# Changing a nanobody against an archaeal flavodoxin family protein

The target, a flavodoxin family protein from Archaea: MPATRSVKTLIVYDSVYGNTEKIAKAIGDSIAGSKVLRAYEADYSALKEFDLIIVGSPTHGGRLTEAVKDFLGKIPANSLGNTCVASFDTRASAEGVFMKALINFFGYAAGRIADSLKSKGGLLVAAPEGFILTYSHL

The starting nanobody, numbered sequentially rather than by an antibody scheme: EVQLQASGGGLVQAGGSLRLSCAASRSLSDFFIMGWYRQAPGKQRELVASIIVGGLTSYPDSVKGRFAISRDNAENTVYLQMNSLKPEDTAVYYCNTLSFSGEQFWGQGTQVTVSS

In silico complex, binder last:
Amino acid sequence: MPATRSVKTLIVYDSVYGNTEKIAKAIGDSIAGSKVLRAYEADYSALKEFDLIIVGSPTHGGRLTEAVKDFLGKIPANSLGNTCVASFDTRASAEGVFMKALINFFGYAAGRIADSLKSKGGLLVAAPEGFILTYSHL
Amino acid sequence: EVQLQASGGGLVQAGGSLRLSCAASRSLSDFFIMGWYRQAPGKQRELVASIIVGGLTSYPDSVKGRFAISRDNAENTVYLQMNSLKPEDTAVYYCNTLSFSGEQFWGQGTQVTVSS
């Protein structure tokens, strides 16, 4: 890729307690001209305008939120063939035997999001990653 | 804790080039985004380059085609190559990272002065 063209970037997220929103906005502030939208605001028919689409969700019970699932489901088949994609999630620290067992069995939202984007033709440009946040901030 | 050390600033004639370095105290794989910002006197700090963990880069129109961000994972260092420098590029330049902990870290600034 020539270094002279800026990547048009869309960040799509859902957030329940604000943690994923905070991360999504921090990502958007760090990418020139990026657009940051909640999953229910995103226009899936306009996705071809973007060179990079980043999708994020909290991981709740080993699952992504329904809003992100719905957004991904509405992406037309093979419509992301010229689009770079990445995913992220926010997750609690995997402490203790029980939480480790849940993570080993169910996985994380970022992986599920990445799989869905790839199935729509997207080129995954980064390993699915989780932002590990502690819920003990009360 | 993450420490970022920016260096490579200086005085350069208009049309000249400089390369800034930002050495991180941790592996660059700990960061989702790394970037360079600048702040001129009396102005707000502005993003001038970013690189995402997958290697994709982003630039505002004011520096597009003149500045290039890159990284060396083995040396834990991020670079900003600045070419065709203009007096309006005069500023203190800062490196910044967004880590996978959700925290942002800022380096100390390095002064770039472009004389006409």
């Amino acid at each position: 890729m020539p270094a002279t063209r800026s990547v048009k970037t869309l960040i799509v997220y859902d957030s329940v307690y604000g943690n994923t929103e905070k991360i999504a906005k921090a990502i958007g502030d760090s990418i020139a001209g990026s657009k940051v939208l909640r999953a229910y605001e995103a226009d899936y028919s306009a996705l071809k305008e973007f060179d990079l689409i980043i999708v994020g969700s909290p991981t709740h019970g080993g699952r992504l939120t329904e809003a992100v699932k719905d957004f991904l489901g509405k992406i037309p088949a093979n419509s992301l063939g010229n689009t770079c994609v990445a995913s992220f999630d926010t997750r609690a620290s995997a402490e203790g035997v029980f939480m480790k067992a849940l993570i080993n069995f169910f996985g994380y939202a970022a992986g599920r999001i990445a799989d869905s984007l790839k199935s729509k033709g997207g080129l995954l440009v980064a390993a699915p990653e989780g932002f590990i946040l502690t819920y003990s901030h009360l | 804790e993450v420490q970022l050390q920016a260096s490579g600033g200086g005085l350069v004639q208009a049309g000249g080039s400089l390369r800034l370095s930002c050495a991180a105290s941790r592996s660059l794989s700990d960061f989702f985004i790394m970037g360079w910002y600048r702040q001129a006197p009396g102005k707000q700090r502005e993003l001038v380059a970013s690189i995402i963990v997958g290697g994709l880069t982003s630039y505002p129109d004011s520096v597009k085609g003149r500045f290039a961000i890159s990284r060396d994972n083995a040396e834990n260092t991020v670079y900003l190559q600045m070419n065709s420098l203009k007096p309006e590029d005069t500023a203190v330049y800062y490196c910044n990272t967004l880590s996978f902990s959700g925290e942002q870290f800022w380096g100390q600034g390095t002064q770039v002065t472009v004389s006409s």

All structures, and the effects of every change, are computed predictions rather than measurements.

## 1. S50F and G54Y

When S50F and G54Y are introduced into CDR2, the predicted complex is far weaker. Binder S50 originally hydrogen-bonds to the backbone of target S30, while G54 grazes target V125 and A126. The variant cannot be placed reliably on the target. Either ring may be too large for its site, and the starting sequence remains the working design.

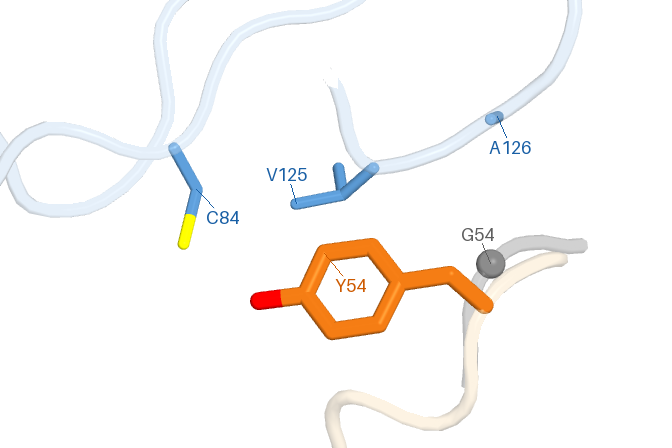
G54Y, with the old residue in gray, the new one in orange and target C84, V125 and A126 in blue. Here and below, any dashes link polar atoms that lie close in one sampled model; the text goes by what most predictions agree on, which may be fewer bonds.

## 2. Y59F

Y59F, when placed in the working design, favorably shifts predicted binding. This CDR2 residue keeps its backbone hydrogen bond to target S6 and now packs against target T4 and S6. Binder L56 and T57 also gain contacts with target V7. Losing the hydroxyl may let the ring settle against this loop. The change is kept.

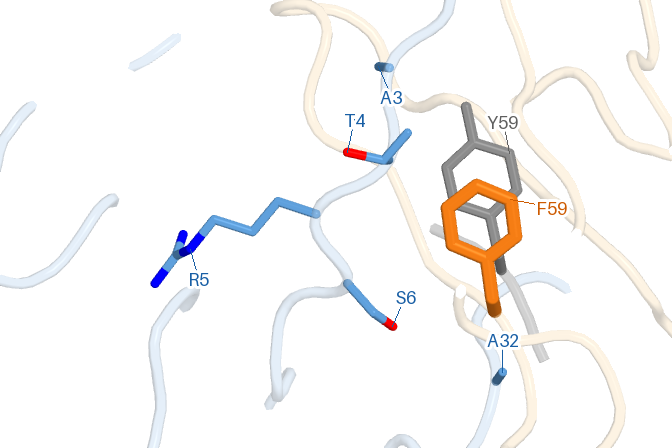
Y59F beside target A3, T4, R5, S6 and A32.

## 3. F32W

With F32W in CDR1, the binder is predicted to bind more weakly than the working design. Tryptophan keeps phenylalanine's contacts with target I27, I54 and F131 and adds E129. However, the binder shifts, and its I33 and L56 lose packing contacts. The larger ring probably fits only at its neighbors' expense, and F32 stays.

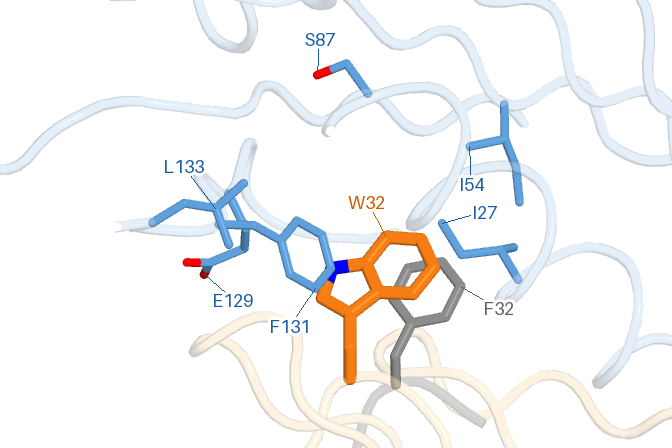
F32W among target I27, I54, E129 and F131.

## 4. F100E and G102P

According to the prediction, the F100E, G102P variant binds worse than the working design. In CDR3, a ring resting on target F131 becomes a carboxylate near target E129, where like charges may repel. Binder P102 gains packing with target I23 and F131, but proline also restricts the backbone. Either change could be responsible, and both are dropped.

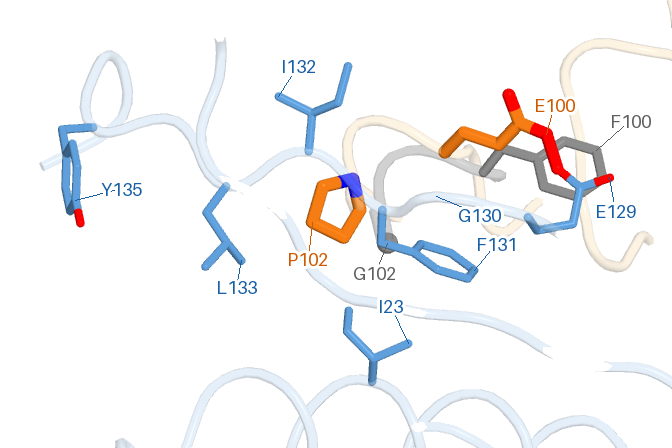
F100E and G102P near target I23, E129, F131 and I132.

## 5. I33S and I52M

When I33S and I52M are introduced, the modelled complex is weaker. In CDR1, I33 lies against target I27, S30 and I31, whereas serine only brushes S30. In CDR2, methionine keeps the contact with target I31. The binder also moves. Lost hydrophobic packing at position 33 is a plausible cause, though it is not tested alone. Neither change is kept.

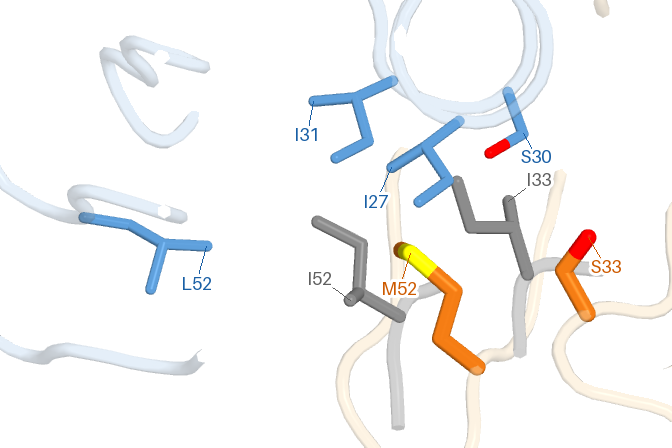
I33S and I52M with target I27, S30, I31 and L52.

## 6. Q104T

Placing Q104T in the working design shifts predicted binding unfavorably. This CDR3 glutamine only just reaches target A26, and threonine makes no consistent contact. Elsewhere, binder L56 and T57 lose their contacts with target V7. So faint a local contact does not readily explain the result. Q104 stays.

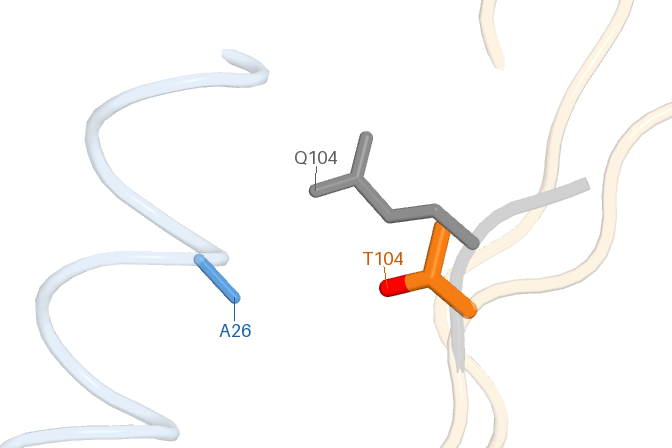
Q104T beside target A26.

## 7. F59L and G102S

With F59L and G102S, the binder is expected to bind more strongly than the working design. Binder S102 adds a hydrogen bond to the backbone of target I132, and binder Y37 gains one to target S30. Leucine, meanwhile, gives up the packing on target T4 and S6 and the backbone bond to S6.

The new bonds may outweigh these losses, but neither change can be credited alone. The contacts of binder L56 and T57 with target V7 disappear here too, so they seem dispensable. Both changes are carried forward.

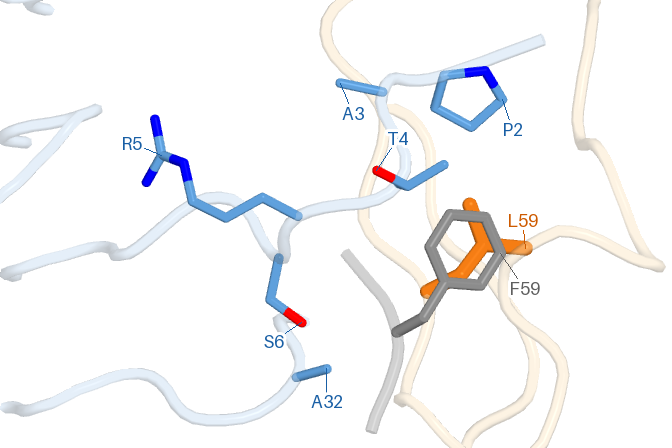
F59L beside target T4, R5, S6 and A32.

## 8. S58Y and L98F

The prediction has the S58Y, L98F variant binding far worse than the working design. Beforehand, S58 in CDR2 contacts target I31 and hydrogen-bonds to the backbone of A32, while L98 in CDR3 rests on target A26 and F131. Afterward, no dependable arrangement of the complex emerges. Crowding by either ring is a reasonable guess, and both changes are discarded.

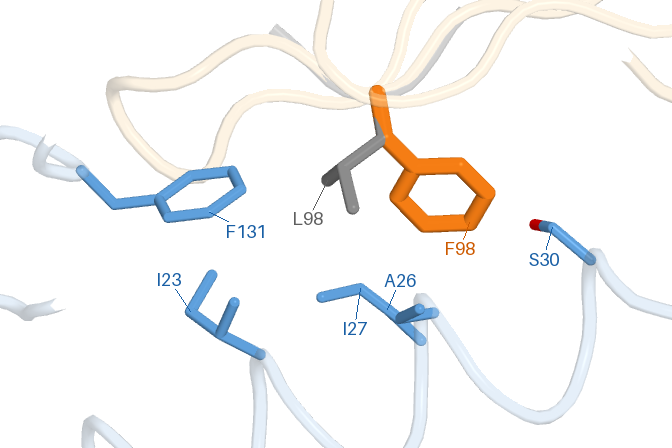
L98F, laid onto the earlier design's pose, among target I23, A26, I27, S30 and F131.

## 9. G54S and L98N

When G54S and L98N are introduced, the computed complex is much weaker. Binder N98 trades leucine's packing on target A26 and F131 for a hydrogen bond to target S30. Binder S54 settles against target V125, while binder L56 loses target L52. A polar amide probably suits the hydrophobic site poorly, although G54S may contribute. Neither is retained.

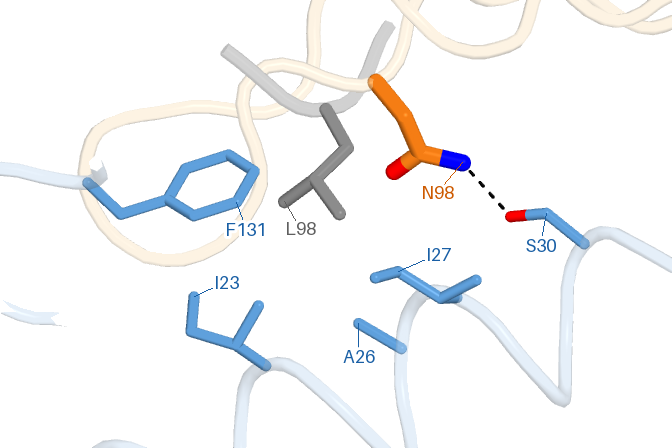
L98N among target I23, A26, I27, S30 and F131.

## 10. F100L and S102T

F100L and S102T, when placed in the working design, shift predicted binding sharply for the worse. Leucine still lies against target E129 and F131, both positions keep their hydrogen bonds to target I132, and threonine adds packing on target I23. These contacts do not explain the loss, though leucine may cover the surface less well than a flat ring. Both changes are dropped.

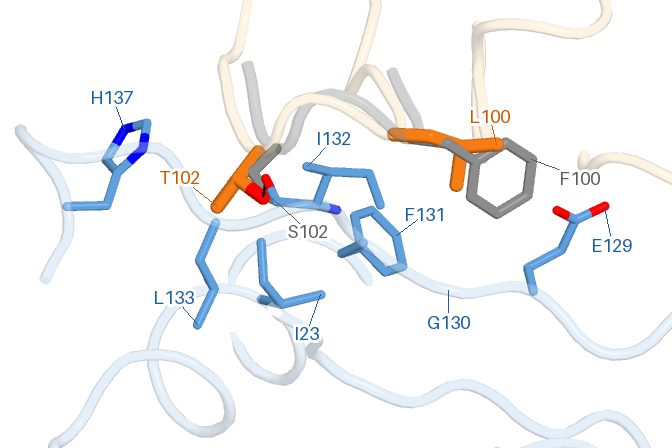
F100L and S102T near target I23, E129, F131 and I132.

## 11. I52L and L59H

With I52L and L59H, the binder is predicted to bind more strongly than the working design. Binder residue 52 only skims target I31 and L52, before and after. Histidine restores the backbone hydrogen bond to target S6, and its polar ring may suit that loop. Yet binder I33, Y37 and S58 each lose a contact, so the explanation is incomplete. Both changes join the working design.

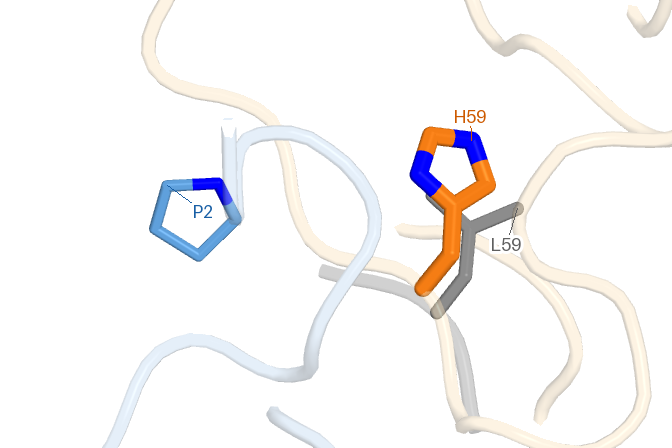
L59H beside target P2.

## 12. F32W and T57I

According to the prediction, the F32W, T57I variant binds far worse than the working design. Tryptophan again meets target I27, I54 and F131, while residue 57 in CDR2 stays in marginal contact with target V7. Nearby packing rearranges, with binder I33 losing target I31 and binder L98 losing target I27. F32W was unfavorable alone and probably contributes here. Neither change is kept.

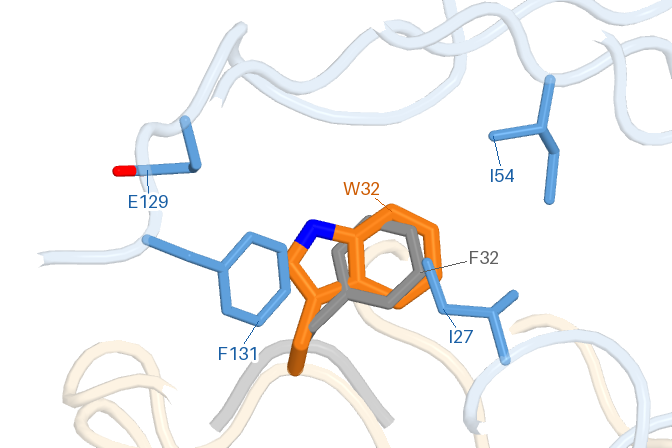
F32W with target I27, I54, E129 and F131.

## 13. F32L and F100L

When F32L and F100L are introduced, the predicted complex is far weaker. Both binder phenylalanines normally press against target F131, with F32 also reaching target I27 and I54. With leucines in their place, the binder's position becomes uncertain. At least one ring seems important for covering this patch, and both stay.

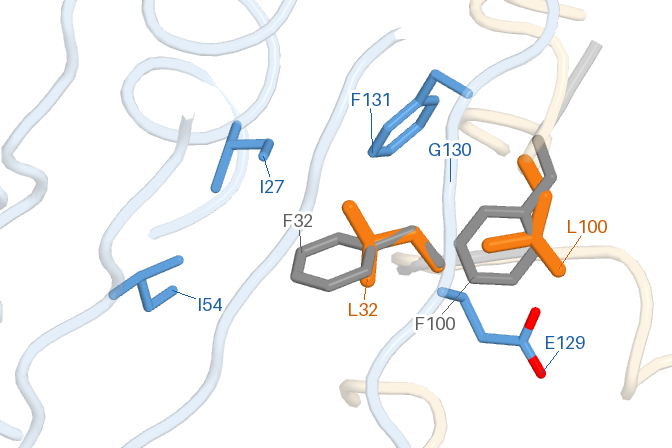
F32L and F100L, laid onto the earlier design's pose, with target I27, I54, E129 and F131.

## 14. L52T and S102G

L52T and S102G, placed in the working design, cause a large unfavorable shift in predicted binding. Glycine removes the hydroxyl available to the backbone of target I132, and threonine puts a shorter, more polar side chain near target I31 and L52. No trustworthy bound structure results, so either explanation is tentative. The working design is unchanged.

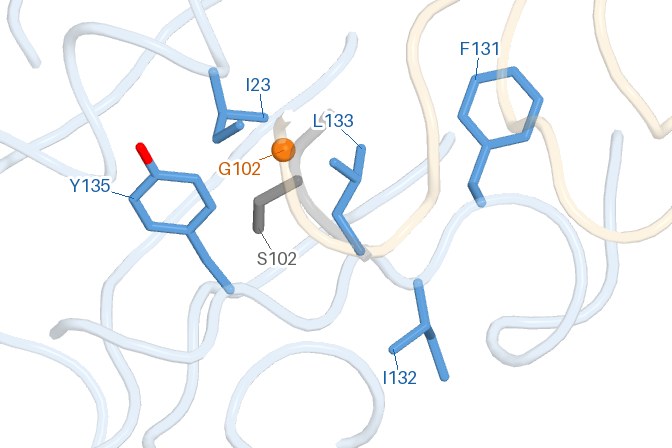
S102G near target I23, F131, I132 and L133.

## 15. S58N

With S58N, the binder is predicted to bind about as strongly as the working design. Serine now only brushes target V7, I31 and A32, whereas asparagine packs against I31 and hydrogen-bonds to the backbone of A32. Binder K64 loses its packing on target R5. The gains and losses may cancel, and S58 is retained.

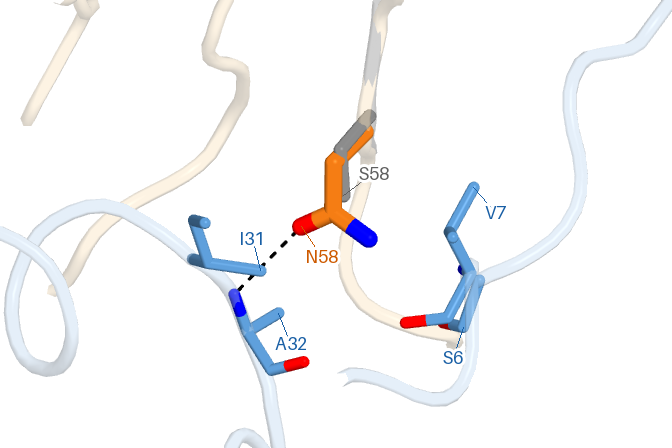
S58N beside target S6, V7, I31 and A32.

## The final design and what the target favors

The best design is variant 11, which differs from the start by I52L, Y59H and G102S. It is predicted to bind far better than the starting nanobody, with a confidently modelled interface.

Its sequence: EVQLQASGGGLVQAGGSLRLSCAASRSLSDFFIMGWYRQAPGKQRELVASILVGGLTSHPDSVKGRFAISRDNAENTVYLQMNSLKPEDTAVYYCNTLSFSSEQFWGQGTQVTVSS

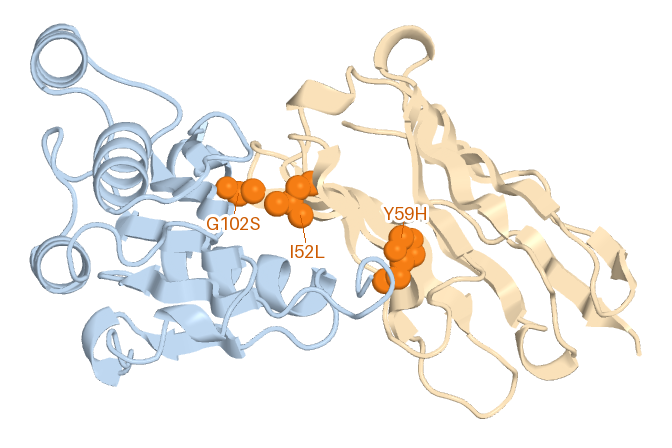
The final complex, with the target in pale blue, the binder in pale orange and side chains that differ from the start as orange spheres.

The predictions favor hydrophobic cover for the target's helix around A26 and I27 and its strand residues I54 and F131. Binder F32, L98 and F100 supply it, with I33 and framework L47 against target S30 and I31, and L56 against target L52. Phenylalanine is the preferred side chain at 32 and 100, and aliphatic residues at 33, 52 and 98.

Around this core, the predictions favor small polar residues that reach the target's backbone: binder S50 to target S30, and binder S102 to target I132. Binder H59, D61 and K64 engage the target loop around S6. Position 59 accepts several side chains, and position 58 takes serine or asparagine.

The predictions disfavor tryptophan at binder position 32 and threonine at 104. Less certainly, because the changes come in pairs, they argue against new rings at 50, 54, 58 or 98, polar residues at 33, 52 or 98, leucine in place of the core phenylalanines, and a negative charge beside target E129.